The target is a DUF6036 domain-containing protein from unclassified Acidobacteriota.

Target sequence: MPRQGKAHGTIPAPWDAFLHDVDGALSSSVEVHCLGAFVLGVLWGLPRPTADVDFIAIRPPSSVEALLAVAGPESEIAKRRGLYFQFITIAEYPADYATRLMSLAPGELNRLVLMVLEVHDIVLAKLARNSPKDRADVEFLARKGLLSEATLRSRFEEEMRPHSLNPERLAVTLELWLEEFLGDGVR

Starting antibody Fv, numbered sequentially along each chain: VH: QVQLVQSGAEVKKPGSSVKVSCKASGGTLTRFSISWVRQAPGQGLEWMGWILTALGYANYAQKFQGRVIITADESSNTAYMELNSLKSEDTAVYYCAKKIRELVRDDGGLHRTLKYIWGQGTMVTVSS VL: DIVLTQTPLSLPVSLGDQASISCRSSQSEEDDDEPIYFHWYLQKPGQSPKLLIYKASNRASGVPDRFSGSGSGTDFTLKISRVEAEDLGVYFCSQESFMSTLTFGAGTKLELK

Backbone model:
Amino acid sequence: MPRQGKAHGTIPAPWDAFLHDVDGALSSSVEVHCLGAFVLGVLWGLPRPTADVDFIAIRPPSSVEALLAVAGPESEIAKRRGLYFQFITIAEYPADYATRLMSLAPGELNRLVLMVLEVHDIVLAKLARNSPKDRADVEFLARKGLLSEATLRSRFEEEMRPHSLNPERLAVTLELWLEEFLGDGVR
Amino acid sequence: QVQLVQSGAEVKKPGSSVKVSCKASGGTLTRFSISWVRQAPGQGLEWMGWILTALGYANYAQKFQGRVIITADESSNTAYMELNSLKSEDTAVYYCAKKIRELVRDDGGLHRTLKYIWGQGTMVTVSS
Amino acid sequence: DIVLTQTPLSLPVSLGDQASISCRSSQSEEDDDEPIYFHWYLQKPGQSPKLLIYKASNRASGVPDRFSGSGSGTDFTLKISRVEAEDLGVYFCSQESFMSTLTFGAGTKLELK
């Protein structure tokens, strides 16, 4: 089922040419669930450059090999454009993220349907890796005023902790992020 | 402002244990890390560990792993540091400290301030 | 383990002098990509340490503008443009990991000639 979401602006260069090439090379419609620096850059102005569109899911699931053949790191389009799709096969993210997906640039592409994760879901998907770049991205979003501490805590507890391989480690990471990037709450 | 008030000085024998308390007033310990730092007479500062009070999760410096236990009691707004198997070189002033960050919105957008609140220190003397 | 080396260990001054204190980190090659936050503290006799500078160059609340911090990588400097009597004491550098672990330098005593 497609997700209800507010339409978002146009796809900027250099992504516009890349995504149109990929769209034209696909033989059937695919829905791709995107996150990472591509999404943060296009929607929120993240200054860190990226060469990939990270995705955690595709619909139908059988289309993953077809998408990667057309647009993966080793594809002809990727070699020509220097941009590619990257499938994230090992990731921990909120169980109900799909209910919050938003369409990116609806109506601009024929077969390629870009769905993007909601900003709190993107942040929570970074907990397990907790790299310096992940923390920099979270800090950027916090400085933009885009993050709710209450939303991060409740979504972690309800949608991640029950499914996590190491929930205590993720909980510690989240609390350190809240302390560092969101500061002391006023009470 | 938050203040951290520590328990009083103690004199201990080698091989015994000490438990120092750190009580917050004018604010809460909830949701924040509390660090413990010691200073031997005439020496520099040495970090011992911290606790995330919301989780009861403690992280210890390698040197103290196995000898230190850091805990917190949210109901009494108090953190504790227990050091076991005391030796004469454990004679020091023991401090608790809390990091405070606040997001501030101004003409340049959101930015953070940093402040540390330190307890007054607790002298622990280990003598035979 | 990370070692912070402060120089000088003792810095005799006259009031009104400019003072400069250096701190160098032994940072591990394996941790090159992790952000490391450098801080400066002042401890006066019988008192708890007081934060002066955080993340290399930011003055903490209430710290006069005669204090400035600079540096990057493994080398950091604290400067006092005009030393006042209340500035006397022991200055510590520290570095903080994201996991809030702390390492301190040995200290620099700022004292009158």

All structures and binding effects described here came from computation, not measurement.

## Round 1: CDR-H1 and CDR-H2

For the heavy-chain S33D/W50N/Y57G variant, predicted affinity declined sharply. Ser33 had hydrogen-bonded to target Glu179, Tyr57 had rested against target Glu168 and Val172, and Trp50 had grazed Val172. The variant could not be placed reliably, so its contacts were unknown. An acid beside Glu179 and the loss of two aromatic rings were both plausible causes. The starting design remained the running best.

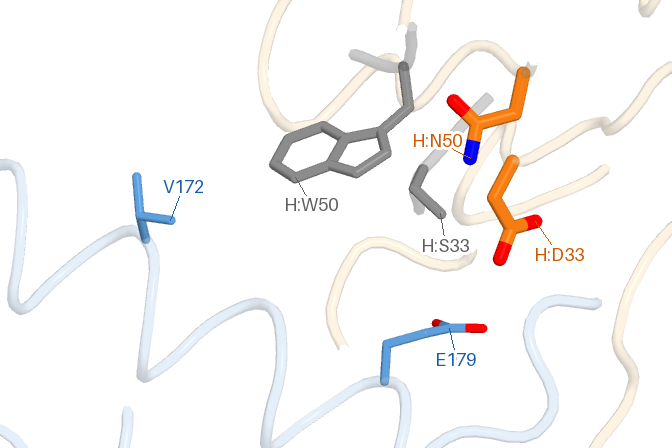
Heavy-chain S33D/W50N near target Val172 and Glu179, with old side chains gray, new ones orange and target residues blue. Throughout, dashed lines are the polar contacts of just the one model drawn; the description keeps to bonds found in a majority of the models.

## Round 2: CDR-H1 and CDR-L1

Once heavy-chain R31K and light-chain P35Y were introduced, the antibody was predicted to bind more tightly. Lys31 kept the salt bridge to target Glu149 without arginine's close approach to the similarly charged target Arg153. Pro35 had touched only target Pro132, whereas Tyr35 lay against target Arg135, Ala136 and Phe181 and hydrogen-bonded to Glu139 and the Ala136 backbone. Reduced repulsion or tyrosine's longer reach could have helped, and both substitutions entered the running best.

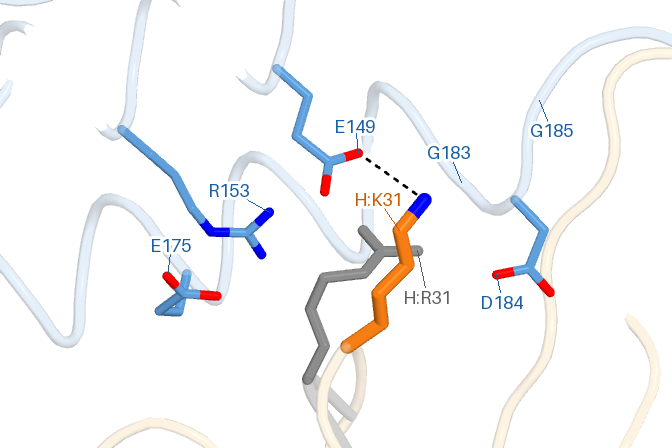
Heavy-chain R31K with target Glu149, Arg153 and nearby residues.

## Round 3: CDR-L1

The short version for light-chain D32S: likely no change in binding. Asp32 had only brushed target Pro132, and serine made no lasting contact, so little seemed to depend on this side chain. The substitution was not kept.

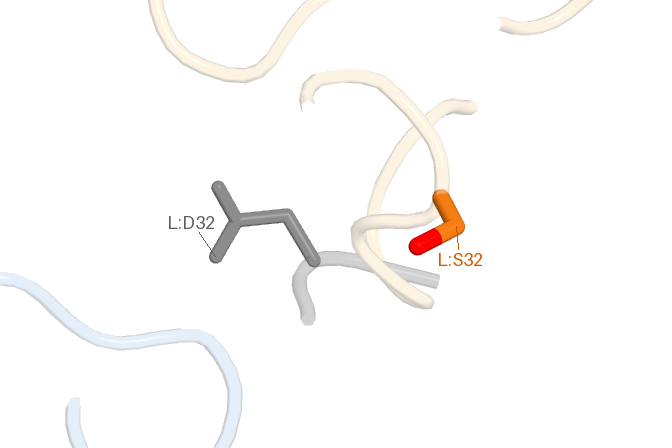
Light-chain D32S, with the old binder overlaid on the new pose and no target residue near enough to draw.

## Round 4: CDR-H1 and CDR-H2

With heavy-chain S33R/Y57W, the target was expected to be held more weakly. Arg33 replaced serine's hydrogen bond to target Glu179 with a salt bridge, and Trp57 kept tyrosine's packing while adding a hydrogen bond to target Glu168. However, heavy-chain Phe32 lost contact with target Glu179, Gly183 and Asp184, and heavy-chain Lys31 approached target Arg153. The larger side chains may have improved their own contacts at their neighbours' expense. Neither was retained.

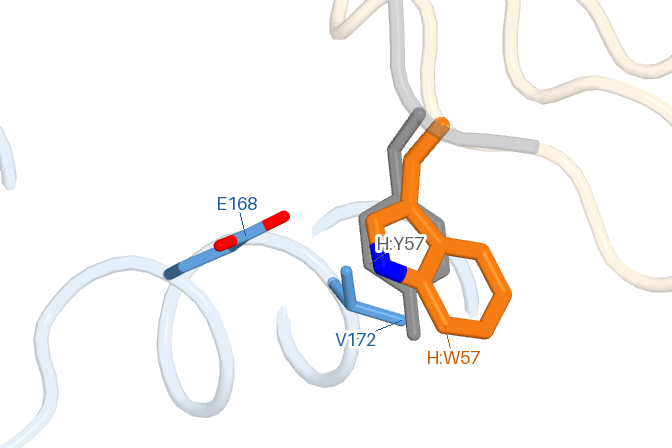
Heavy-chain Y57W beside target Glu168 and Val172.

## Round 5: CDR-H3

For the heavy-chain L103R/R112L variant, predicted affinity improved. Leu103 had scarcely reached target Arg187, but Arg103 packed against target Leu182 and formed hydrogen bonds with the backbones of Leu182 and Asp184. Leu112 gave up arginine's hydrogen bonds to the target's Phe181 and Leu182 backbones while still packing against both residues. A nonpolar side chain plausibly suited that hydrophobic pair, although the substitutions were not tested separately. Both joined the running best.

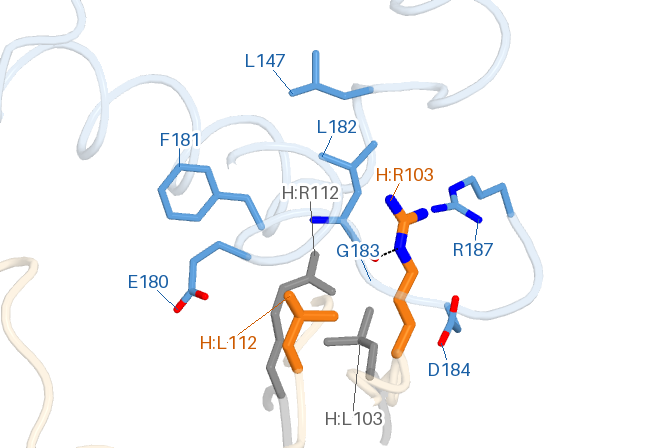
Heavy-chain L103R/R112L around target Phe181, Leu182, Asp184 and Arg187.

## Round 6: CDR-H2 and CDR-H3

Once heavy-chain L52N/E102Q was introduced, the antibody was predicted to bind far more loosely. Leu52 had covered target Val172, Glu175 and Leu176, while Glu102 had only skimmed target Asp184. No trustworthy complex emerged for the variant. Putting polar asparagine on a largely hydrophobic helix face was the likelier cause, though E102Q could not be excluded. The pair was discarded.

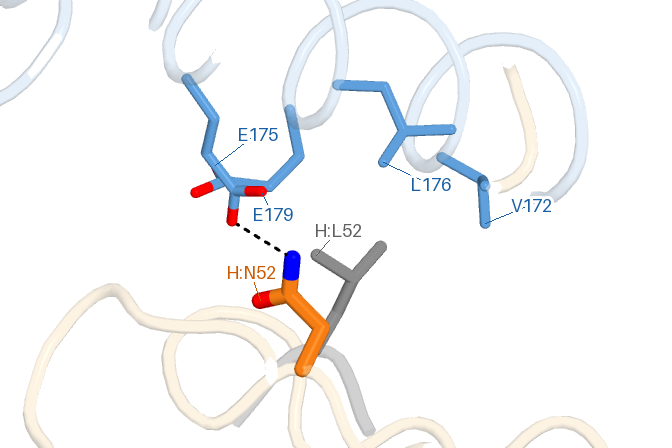
Heavy-chain L52N near target Val172, Glu175, Leu176 and Glu179.

## Round 7: CDR-H3

The short version for heavy-chain G109E: likely better binding. Glycine, with no side chain, had made only marginal contact with target Arg143. Glutamate formed salt bridges with both Arg143 and its neighbour Lys144. Because this substitution came alone, the gain could be assigned to it, most likely through charge pairing with this basic patch. It was carried forward.

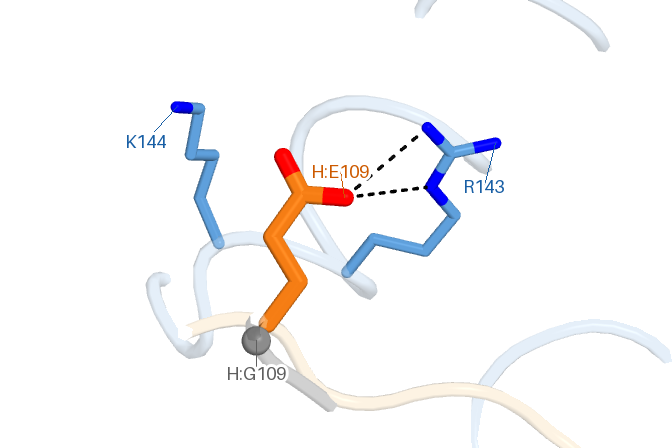
Heavy-chain G109E beside target Arg143 and Lys144.

## Round 8: CDR-H3

With heavy-chain K99Y/H111W, the target was expected to be held much more weakly. Lys99 had lain against target Glu179 and formed a salt bridge with Glu180, while Tyr99 made only glancing contacts. Trp111 packed against target Arg143, which histidine had hardly reached. Heavy-chain Phe32 and Leu52 also lost some packing. Removing a positive charge from an acidic surface probably outweighed any gain, and the running best stood.

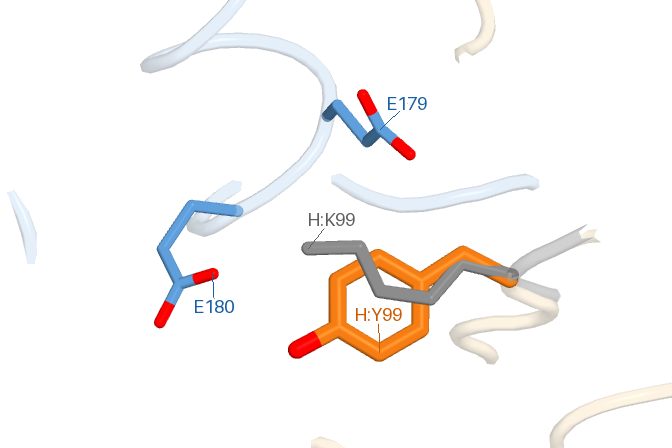
Heavy-chain K99Y near target Glu179 and Glu180.

## Round 9: CDR-H3

For the heavy-chain K99L/L110Y variant, predicted affinity declined. Leu99 lost lysine's contacts with target Glu179 and Glu180. Tyr110 preserved leucine's packing and backbone hydrogen bond with target Arg143 and also reached Gly145. Two different uncharged replacements for Lys99 had now accompanied a decline, suggesting that its salt bridge mattered, though neither was tested alone. The variant was set aside.

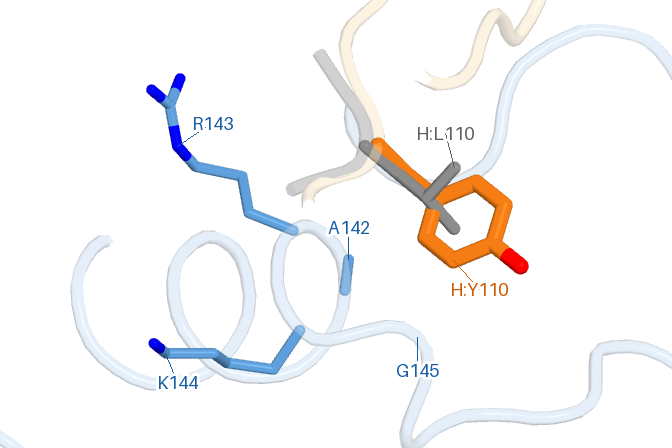
Heavy-chain L110Y beside target Ala142, Arg143, Lys144 and Gly145.

## Round 10: CDR-H1 and CDR-H3

Once heavy-chain F32R/I100R/L110I was introduced, the antibody was predicted to bind more tightly. Phe32 had packed against target Leu178, Glu179, Gly183 and Asp184. Arg32 formed salt bridges with target Glu149 and Asp184 and a hydrogen bond to the Gly183 backbone, although it sat near Arg153 and heavy-chain Lys31 lost its own bridge to Glu149.

Arg100, like isoleucine before it, only grazed target Asp184, and Ile110 kept leucine's contacts with target Arg143. Arg32 was therefore the most plausible contributor, but it was not isolated. All three entered the running best.

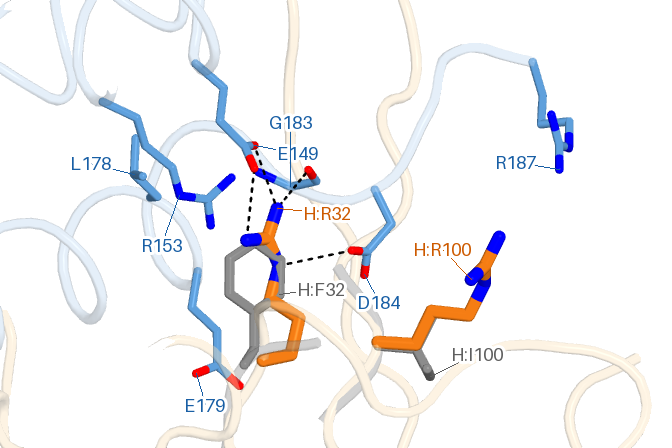
Heavy-chain F32R/I100R among target Glu149, Arg153, Glu179, Gly183 and Asp184.

## Round 11: CDR-L3

The short version for light-chain S100D: likely worse binding. Serine had lightly touched target Leu176, and aspartate made no persistent contact. The contacts did not explain the decline, though an added negative charge may have been unwelcome near an acidic part of the target. Ser100 stayed.

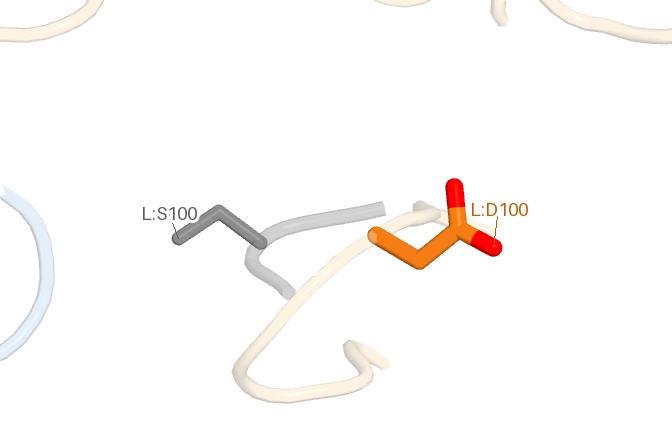
Light-chain S100D, with the old binder overlaid on the new pose and no target residue within drawing range.

## Round 12: CDR-H3 and CDR-L3

With heavy-chain R101Y/R103M and light-chain M99W, the target was expected to be held more weakly. Tyr101 kept the backbone hydrogen bonds to target Asp184 but lost arginine's salt bridge to Glu180, and heavy-chain Lys99 lost its bridge to Glu180 too. Met103 still touched target Gly185 and Val186 but no longer hydrogen-bonded to the Leu182 backbone. Trp99 extended methionine's contact with target Leu176 to Arg169 and Val172. The extra packing apparently could not replace the lost polar interactions, and none of the three was kept.

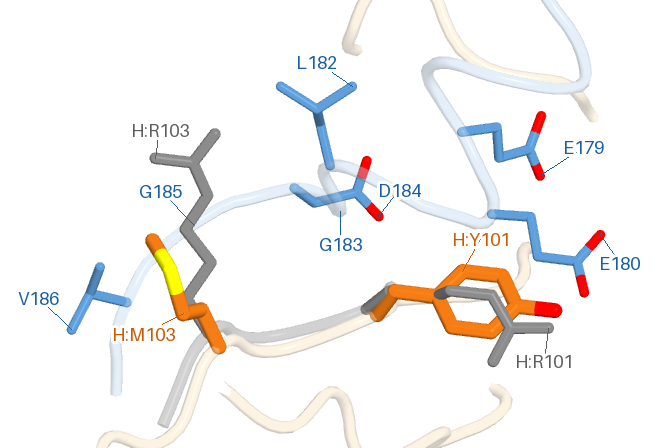
Heavy-chain R101Y/R103M along target Glu179, Glu180 and Leu182 through Val186.

## Round 13: CDR-H3 and CDR-L3

For the variant with heavy-chain R103V and light-chain E96D, predicted affinity declined. The short valine lost arginine's hydrogen bond to target Leu182 and most of its packing against Gly185 and Val186. Asp96 no longer approached target Glu180 as glutamate had, which should have eased repulsion. As in round 12, the result was consistent with position 103 benefiting from a long hydrogen-bond donor, although light-chain Tyr35 also lost contact with target Ala136. The running best was unchanged.

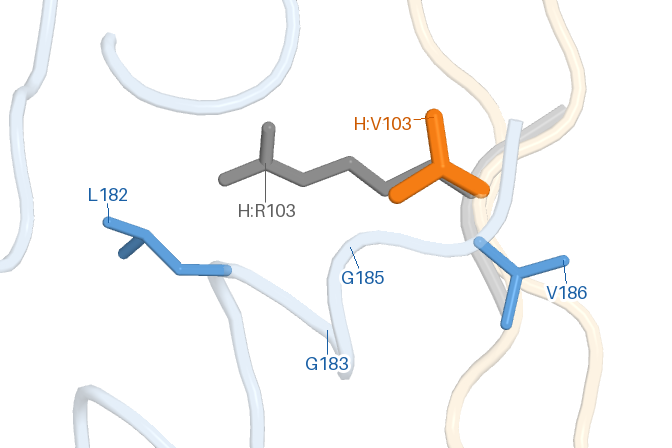
Heavy-chain R103V near target Leu182, Gly183, Gly185 and Val186.

## Round 14: CDR-L3

Once light-chain S100A was introduced, the antibody was predicted to bind about as before. Alanine brushed target Leu176 just as serine had. Light-chain Tyr35 lost its hydrogen bonds to target Ala136 and Glu139 without evident cost. Together with round 11, this suggested that the serine hydroxyl was dispensable but an acid was poorly tolerated. Alanine was not adopted.

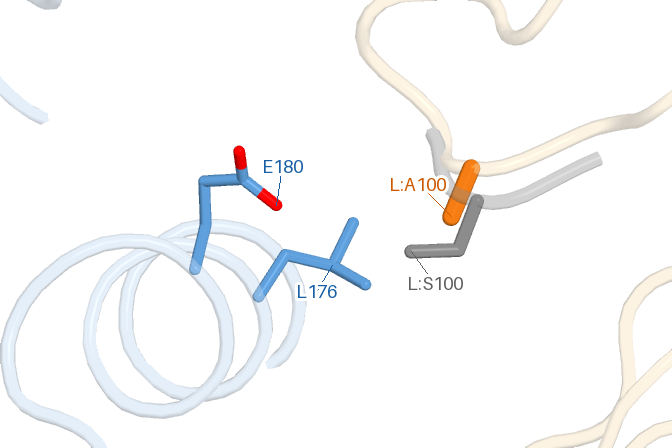
Light-chain S100A near target Leu176 and Glu180.

## Round 15: CDR-H1 and CDR-L1

The short version for heavy-chain S33T with light-chain D33E: likely no change in binding. Threonine preserved serine's hydrogen bonds to target Glu179 and added some packing. Light-chain Glu33 still touched target Pro132 but lost aspartate's salt bridge to Arg135. The effects may have been small or may have cancelled, and neither substitution was kept.

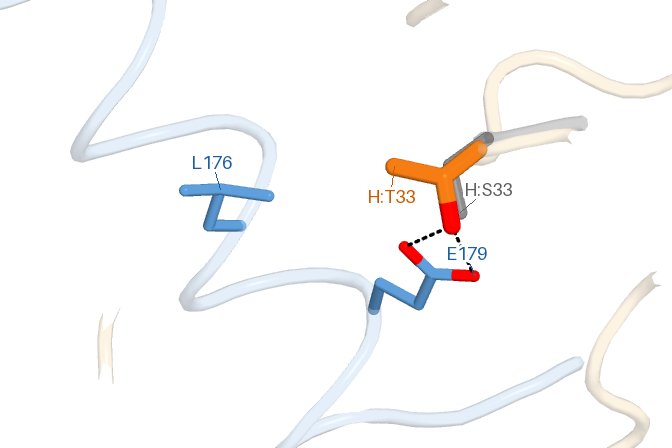
Heavy-chain S33T beside target Leu176 and Glu179.

## The overall design

The best design came from round 10 and was predicted to bind far better than the starting antibody. It carried heavy-chain R31K/F32R/I100R/L103R/G109E/L110I/R112L and light-chain P35Y.

Final sequence: VH: QVQLVQSGAEVKKPGSSVKVSCKASGGTLTKRSISWVRQAPGQGLEWMGWILTALGYANYAQKFQGRVIITADESSNTAYMELNSLKSEDTAVYYCAKKRRERVRDDGEIHLTLKYIWGQGTMVTVSS VL: DIVLTQTPLSLPVSLGDQASISCRSSQSEEDDDEYIYFHWYLQKPGQSPKLLIYKASNRASGVPDRFSGSGSGTDFTLKISRVEAEDLGVYFCSQESFMSTLTFGAGTKLELK

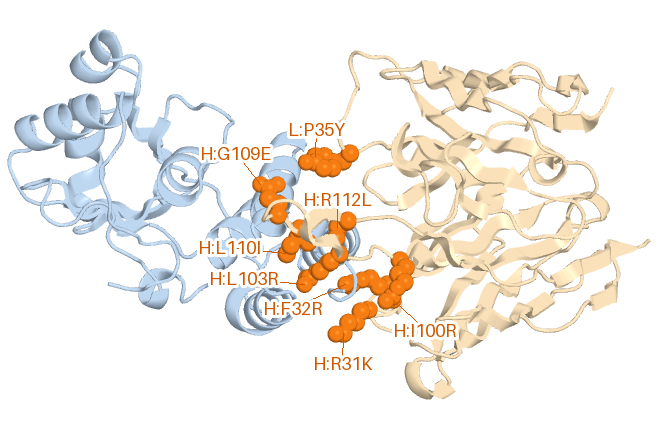
The whole final complex, with the target pale blue, the binder pale orange and side chains that differ from the start as orange spheres.

## What the target wants

The predictions favored matching charge patch by patch. The target's acidic Glu149, Glu180 and Asp184 were served by basic heavy-chain residues at 32, 99 and 101, while its basic Arg143 and Lys144 suited glutamate at heavy-chain 109, the only gain traced to one substitution. Target Glu179 paired well with a small hydroxyl side chain at heavy-chain 33, and the Leu182 backbone with a long donor such as heavy-chain Arg103.

They also favored nonpolar cover: heavy-chain Leu52, Leu55 and Tyr57 on the target helix around Val172, heavy-chain Leu112 on target Phe181 and Leu182, and light-chain Tyr35 against target Arg135, Ala136 and Phe181.

The changes to avoid, mostly inferred from combined substitutions, were removing the positive charge at heavy-chain 99, 101 or 103, putting a charged residue at heavy-chain 33 or a polar one at 52, and adding an acid at light-chain 100. Extra aromatic packing was not favored when it came at the cost of the salt bridges to target Glu180.